The target is a bacterial ABM domain-containing protein.

Target sequence: MAVFAVFTGKGFTKQMYEALRVEVKWETRLAPGGLFHVCGFDAAGDLHVADVWESEEQMNAFVGTRLVPAFQKLGIPMPEVSVFPAHNVNVYPGASRFALK

Starting nanobody, numbered sequentially along the chain: QVQLQESGGGLVQAGGSLRLSCAASGRTSRSRPMGWFRQAPGKEREFVATIKGLKGTTYYTDSVKGRFTISRDNAKNTVYLQMNSLKPDDTAVYYCAAMQPWYEDIEDPELYEYWGQGTQVTVSS

The two are predicted to dock like this:
Amino acid sequence: MAVFAVFTGKGFTKQMYEALRVEVKWETRLAPGGLFHVCGFDAAGDLHVADVWESEEQMNAFVGTRLVPAFQKLGIPMPEVSVFPAHNVNVYPGASRFALK
Amino acid sequence: QVQLQESGGGLVQAGGSLRLSCAASGRTSRSRPMGWFRQAPGKEREFVATIKGLKGTTYYTDSVKGRFTISRDNAKNTVYLQMNSLKPDDTAVYYCAAMQPWYEDIEDPELYEYWGQGTQVTVSS
Repeated sequence: MAVFAVFTGKGFTKQMYEALRVEVKWETRLAPGGLFHVCGFDAAGDLHVADVWESEEQMNAFVGTRLVPAFQKLGIPMPEVSVFPAHNVNVYPGASRFALK
Repeated sequence: QVQLQESGGGLVQAGGSLRLSCAASGRTSRSRPMGWFRQAPGKEREFVATIKGLKGTTYYTDSVKGRFTISRDNAKNTVYLQMNSLKPDDTAVYYCAAMQPWYEDIEDPELYEYWGQGTQVTVSS
């Protein structure tokens, strides 16, 4: 069952996100089961991520084995996560420009 | 932040039943593992039961299997421990706890980052 996950990170800055992106390299070493990822920052500069995964198990495996060690190494605070069943998922044709190799 | 509040403890005779409740508030998710540990005087805190994931997979320590049932009510953000066929050895302070969903070792108390204050369960012979 596909899942929709929301991460919110108070005090989780753009600079912290970029440090994680460089450390974890999830855009070149693709996470099994990853379907969609978008990251933004609100007016206070706090992180918001929306993810879609093939399964909760695959998301937890990526977070637990690749993200958590990177958070610890870099001293970056853990974001809060909320996970939901993906009731409906649509991909519009224009999204193909964001596809990873 | 997650805050946990236990209730339902008390004194019960051996063979009796008791239901513990743990109400969660703050940023909660039904996929977050939530469960129960217990600590008898002079002993280390031990794992009792946890419910985890969107599917609600349950885990129990061997000594309570068949007697205790963990369940949850997602609408109320509440986890329950139904304790049947209670024995004097079940006497302990019972703690509700929650961990991040990506940890696999659900029996390790060090991986649980949120804890309630505990509720006393006393089983008389």

Every structure and outcome here came from computer prediction, and nothing was measured in a lab.

## Round 1: Arg32 and Tyr103

Predicted affinity fell sharply with R32T and Y103K. In the starting design, the first template, the binder's CDR1 residue Arg32 formed a salt bridge with target Glu80, while Tyr103 in CDR3 had no stable contact. The variant could not be placed reliably on the target. Threonine may be too short to reach Glu80, but the new lysine could also be responsible.

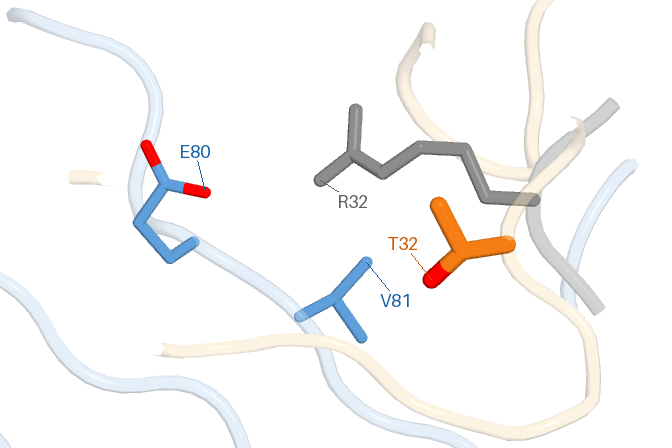
R32T beside target Glu80 and Val81, with the old side chain gray, the new one orange and target residues blue. Each close-up shows one of several predicted models, with close polar atoms joined by dashes; the discussion ignores those that don't recur across predictions.

## Round 2: Arg27 and Trp102

R27T with W102N was predicted to be highly damaging and left the binding mode uncertain. The binder's Arg27 (CDR1) had hydrogen-bonded to target Thr8 and rested against Glu80. Its Trp102 (CDR3) had covered a largely nonpolar patch formed by target Asn60, Val63, Gly64, Val68, Met78 and Val81. A small, polar asparagine probably could not replace that broad ring.

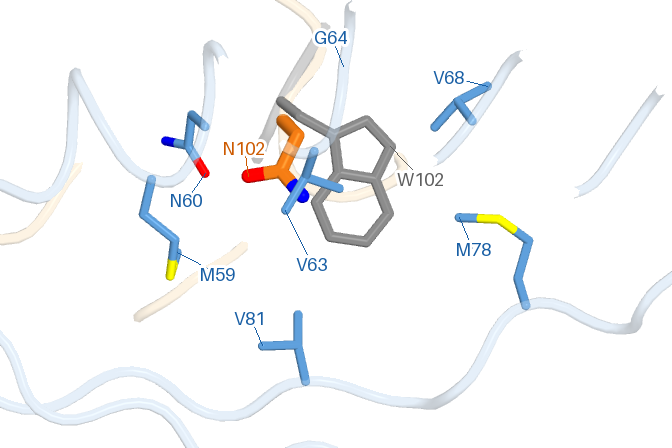
W102N overlaid on the earlier pose, among target Met59, Asn60, Val63, Gly64, Val68, Met78 and Val81.

## Round 3: Arg27 and Leu54

The calculation disfavored R27Y plus L54Y. The binder's Leu54 (CDR2) had nestled against target Met1, Glu56, Val83 and Pro85, with a backbone hydrogen bond to Glu56. No dependable pose emerged for the variant. Tyrosine may be too bulky there, though replacing Arg27 could have contributed.

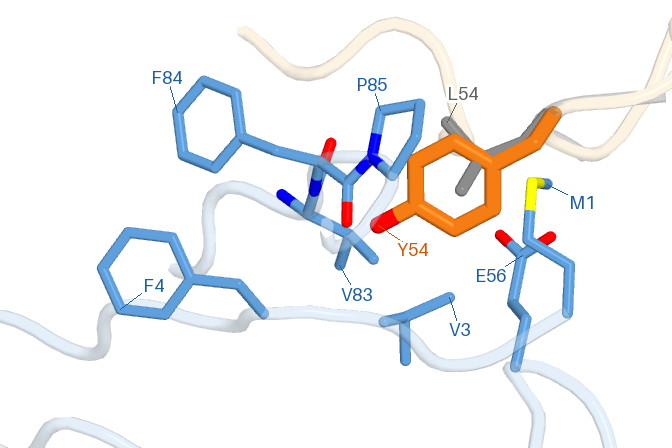
L54Y overlaid on the earlier pose, near target Met1, Val3, Phe4, Glu56, Val83, Phe84 and Pro85.

## Round 4: Arg30 and Tyr114

R30A and Y114G were predicted to be tolerated, leaving things about level, and the template stayed. The binder lost the packing of Arg30 (CDR1) on target Pro85 and the hydrogen bond from Tyr114 (CDR3) to target Glu80. Its Arg27 bond to Thr8 and Arg32 salt bridge disappeared too, suggesting that none of these contacts was essential.

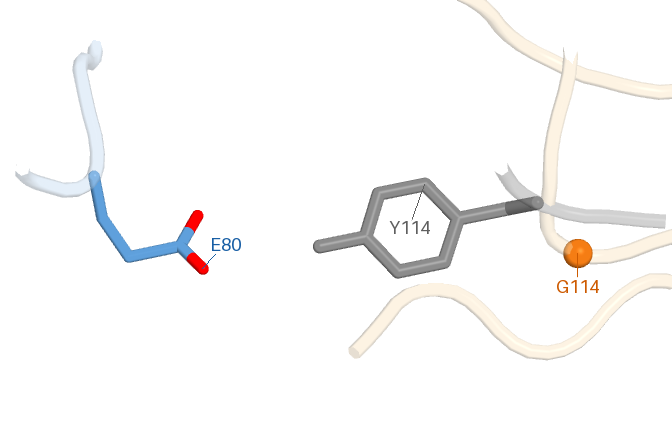
Y114G beside target Glu80.

## Round 5: Gly53 and Lys55

With G53E and K55N, predicted affinity dropped steeply and no convincing complex formed. The binder's Gly53 and Lys55, both in CDR2, had only grazed target Glu56 and Glu57, respectively. Adding a negative charge and removing a positive one beside these glutamates may have caused repulsion. The loop might also need glycine's flexibility.

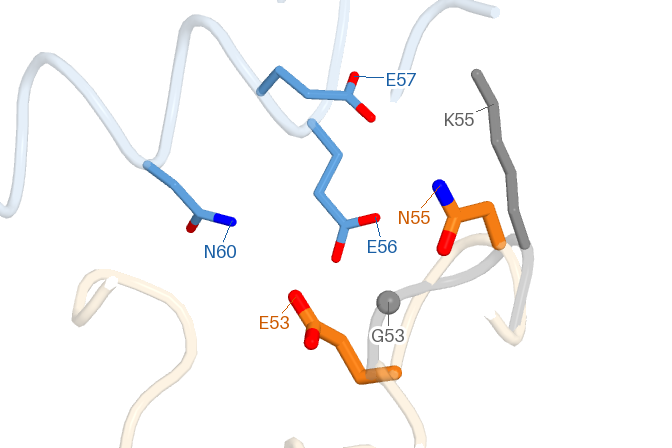
G53E and K55N overlaid on the earlier pose, near target Glu56, Glu57 and Asn60.

## Round 6: Trp102 and Tyr114

The calculation strongly disfavored W102T with Y114K, and the variant found no clear position on the target. Since the binder had already done without the Tyr114 bond to target Glu80 in round 4, losing Trp102 was the likelier cause. Threonine, like asparagine, would leave much of the nonpolar patch bare.

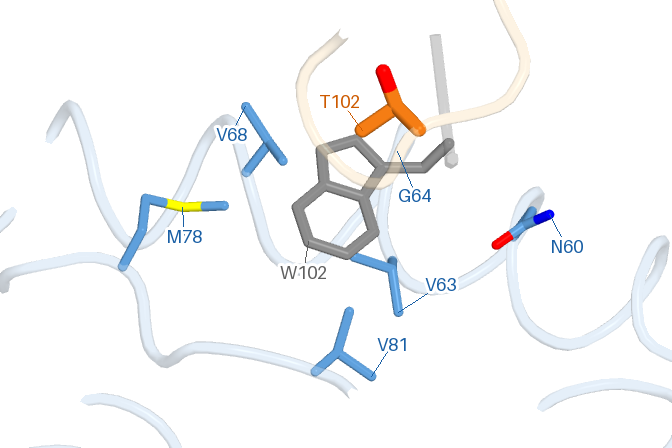
W102T overlaid on the earlier pose, among target Asn60, Val63, Gly64, Val68, Met78 and Val81.

## Round 7: Leu54 and Lys55

Pairing L54Y with K55T was predicted to be very damaging, again without a trustworthy pose. Both variants carrying Tyr54 had now fared worse, consistent with a poor fit against target Val83 and Pro85. This one also removed the binder's positive charge near target Glu57, which may have added to the cost.

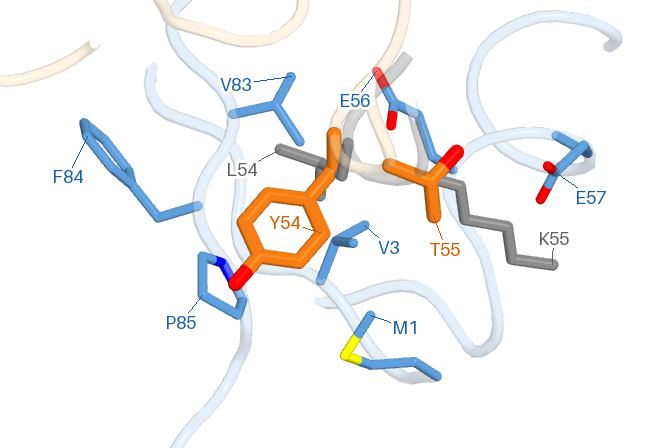
L54Y and K55T near target Met1, Val3, Glu56, Glu57, Val83, Phe84 and Pro85.

## Round 8: Thr28 and Gly53

T28Q and G53K brought a large fall in predicted affinity and an unresolved binding mode. The binder's Thr28 (CDR1) had only brushed target Ser82, and Gly53 target Glu56, so lost contacts explained little. Variants with either charge at position 53 had now done badly, hinting that space or backbone shape mattered more than charge.

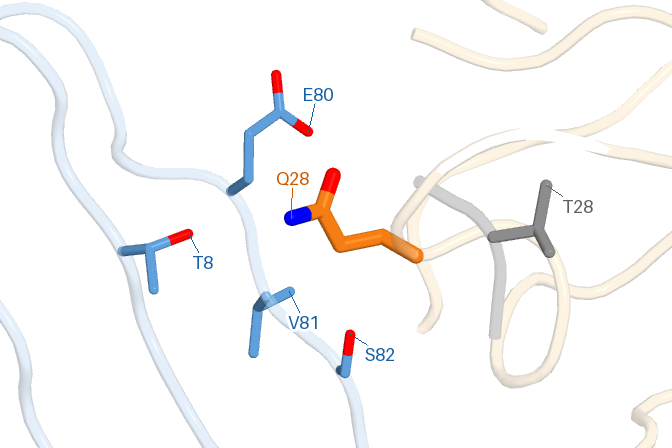
T28Q near target Thr8, Glu80, Val81 and Ser82.

## Round 9: Pro101 and Tyr103

P101V plus Y103L was heavily disfavored by the calculation, which could not settle on a pose. The binder's Pro101 (CDR3) had lain against target Val81 and made a backbone hydrogen bond to target Asn60, whereas Tyr103 had no lasting contact. Valine keeps the nonpolar character but lacks proline's rigid ring, which may hold neighboring Trp102 in position.

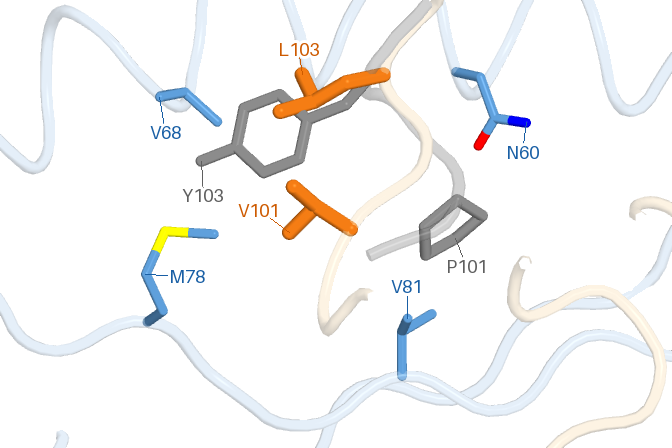
P101V and Y103L overlaid on the earlier pose, near target Asn60, Val68, Met78 and Val81.

## Round 10: Arg30 and Gln100

Predicted affinity rose with R30G and Q100Y, and this variant became the template. The binder's Gln100 (CDR3) had scarcely reached target Val81, but Tyr100 lay against target Met78, whose flexible, sulfur-containing side chain suits aromatic rings. Gly30 gave up the contact with target Pro85.

Elsewhere, the binder's Ser29 gained packing on target Ser82 and Val83, and Trp102 reached target Phe7, while Arg27 let go of Thr8 and Glu80. The added aromatic packing plausibly helped, though neither substitution was tested alone.

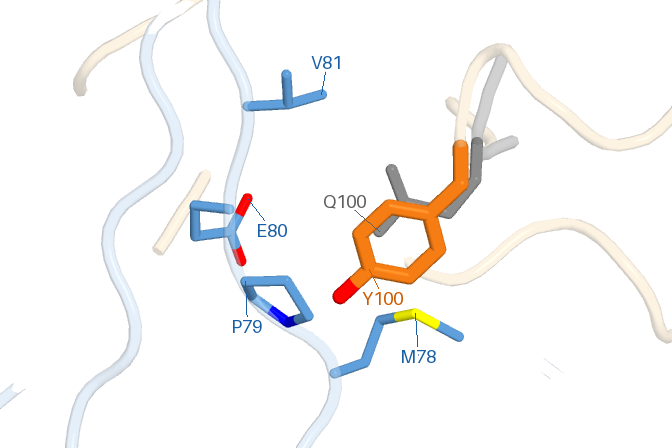
Q100Y beside target Met78, Pro79, Glu80 and Val81.

## Round 11: Leu54 and Pro101

L54P with P101L sent predicted affinity far below the template's, and no reliable complex was found. Proline would shrink the surface that the binder's Leu54 had offered to target Val83 and Pro85, and might disturb its backbone bond to Glu56. Meanwhile, leucine removed the rigid Pro101 ring from target Val81. Either change could have been enough.

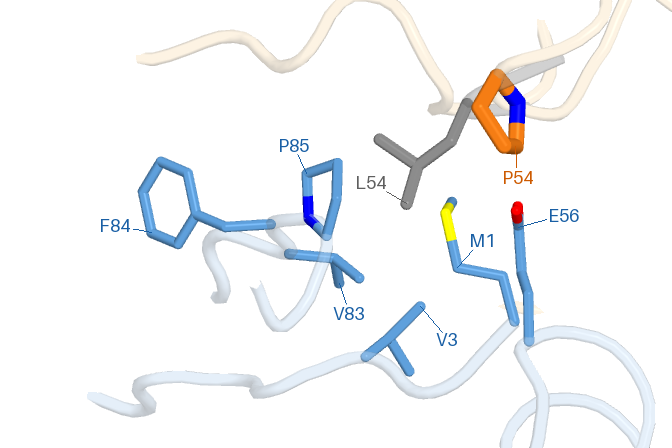
L54P near target Met1, Val3, Glu56, Val83, Phe84 and Pro85.

## Round 12: Ser29 and Tyr100

The combination of S29P and Y100L was predicted to be severely damaging, with the pose left in doubt. The binder's Ser29 (CDR1) had sat against target Ser82 and Val83 and hydrogen-bonded to the Val83 backbone. Proline may have distorted the loop beside this strand, while leucine took away the aromatic ring on target Met78.

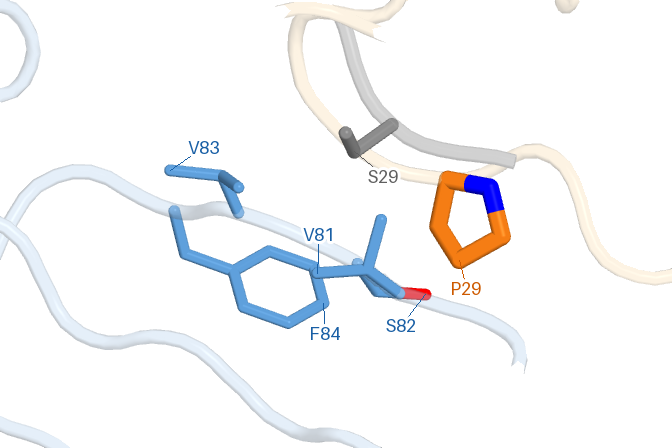
S29P beside target Val81, Ser82, Val83 and Phe84.

## Round 13: Arg32 and Pro33

R32Y and P33A were predicted to be advantageous and joined the template. The binder's Tyr32 replaced the salt bridge to target Glu80 with a hydrogen bond, so a positive charge was evidently not required. Neither Pro33 nor Ala33 (CDR1) held a contact, and any effect there was probably through loop shape. The binder's framework Gln1 regained a backbone hydrogen bond to Glu80, seen in the starting design, while Ser29 lost its packing.

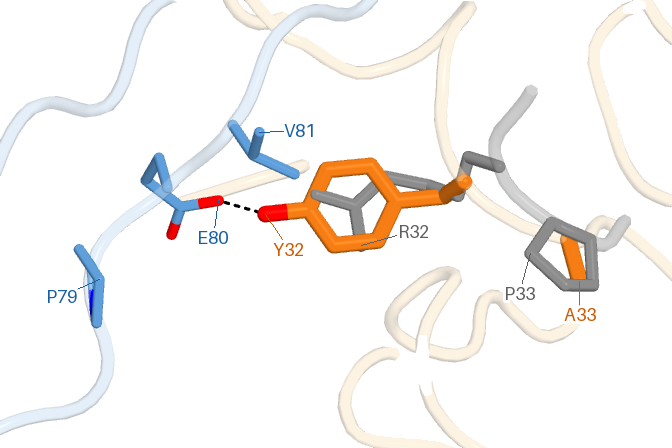
R32Y and P33A near target Pro79, Glu80 and Val81.

## Round 14: Arg27 and Ser29

The calculation favored R27H with S29A, and both were carried forward. In the preceding template, the binder's Arg27 had been back on target Thr8 and had made a backbone hydrogen bond to Ser82. His27 instead rested on target Phe84, a pairing of rings that may account for some of the gain. Position 29 had no persistent contact before or after. The binder's Leu54 picked up target Met1, and Tyr103 took over target Val68 from Trp102.

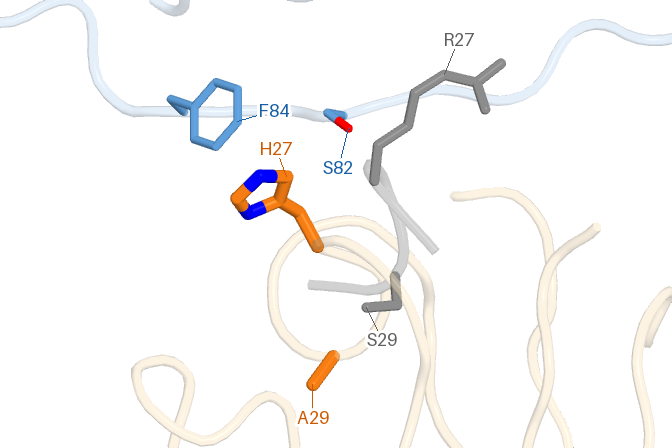
R27H and S29A near target Ser82 and Phe84, with the old binder overlaid on the new pose.

## Round 15: His27 and Pro101

Predicted affinity fell a long way with H27F and P101N. Although aromatic, the binder's Phe27 did not keep the contact with target Phe84. Asn101 only skimmed target Glu56 and Asn60, losing proline's backbone bond to Asn60 and its packing on Val81. The binder's Ser31 also stopped packing against target Val83. Added contacts from Tyr100 to target Val81 and Trp102 to target Val68 apparently did not compensate.

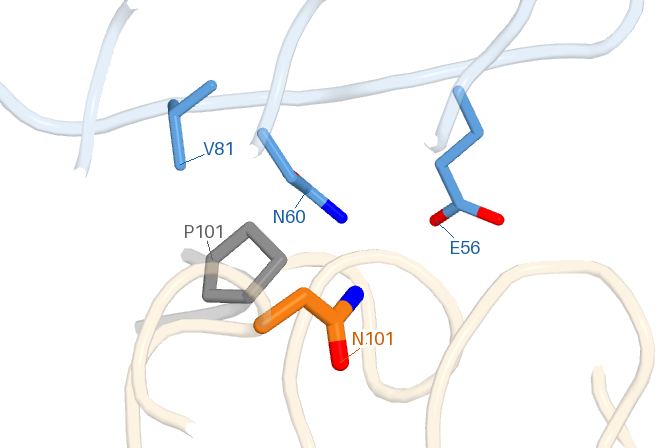
P101N near target Glu56, Asn60 and Val81.

## Round 16: Gly53 and Leu54

G53P and L54F were strongly disfavored by the calculation, and the binder adopted a different pose. Its Leu54 had fitted among target Met1, Val3, Glu56, Val83, Phe84 and Pro85, but Phe54 lay against Asn60, Ala61, Gly64 and Thr65. Pro53 lost glycine's faint contact with target Glu56. A stiffer loop, a larger side chain or both may have prevented the original fit.

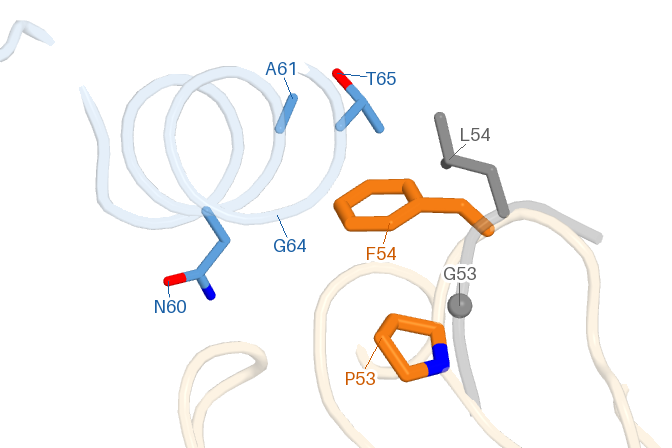
L54F and G53P near target Asn60, Ala61, Gly64 and Thr65, with the old binder overlaid on the new pose.

## The resulting design

The best design came from round 14 and carried R27H, S29A, R30G, R32Y, P33A and Q100Y. Its predicted affinity was far above that of the starting nanobody, and its interface was modelled with confidence.

Its sequence: QVQLQESGGGLVQAGGSLRLSCAASGHTAGSYAMGWFRQAPGKEREFVATIKGLKGTTYYTDSVKGRFTISRDNAKNTVYLQMNSLKPDDTAVYYCAAMYPWYEDIEDPELYEYWGQGTQVTVSS

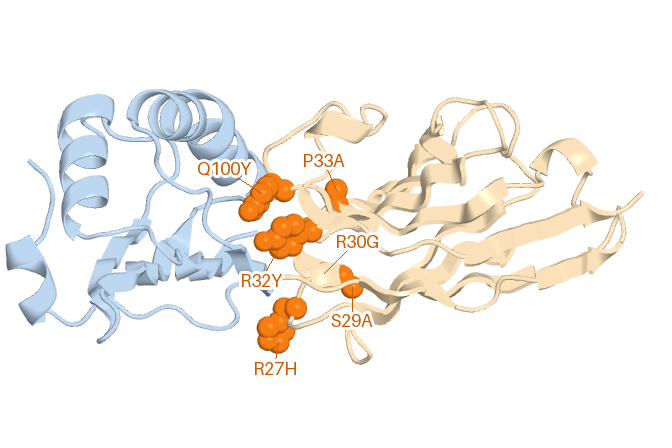
The whole final complex, with the target pale blue, the binder pale orange and side chains that differ from the start shown as orange spheres.

## What this target wants

The predictions favored nonpolar and aromatic packing, supported by hydrogen bonds involving the backbone. In CDR3, that meant a large ring at Trp102, covering target Phe7, Asn60, Val63, Gly64, Met78 and Val81, and a rigid Pro101 against Asn60 and Val81. Flanking them, Tyr100 lay on target Met78 and bonded to the Pro79 backbone, while Tyr103 covered target Val68.

In CDR2, the preference was for a medium-sized aliphatic Leu54 between target Glu56 and the Val83 to Pro85 strand, with Gly53 and Lys55 retained. In CDR1, it was for His27 on target Phe84, and for neutral hydrogen-bonding residues along that strand. In the best design, Ser31 bonded to the backbone of target Val83, and Tyr32 to that of Val81. The binder's starting arginines at 27, 30 and 32 were all replaceable.

The predictions argued against small polar residues at binder position 102, aromatics or proline at 54, proline at 29, and replacing Gly53 or Pro101. Because every substitution was made as part of a pair, the firmest of these preferences are those that recurred with different partners, at positions 53, 54, 101 and 102.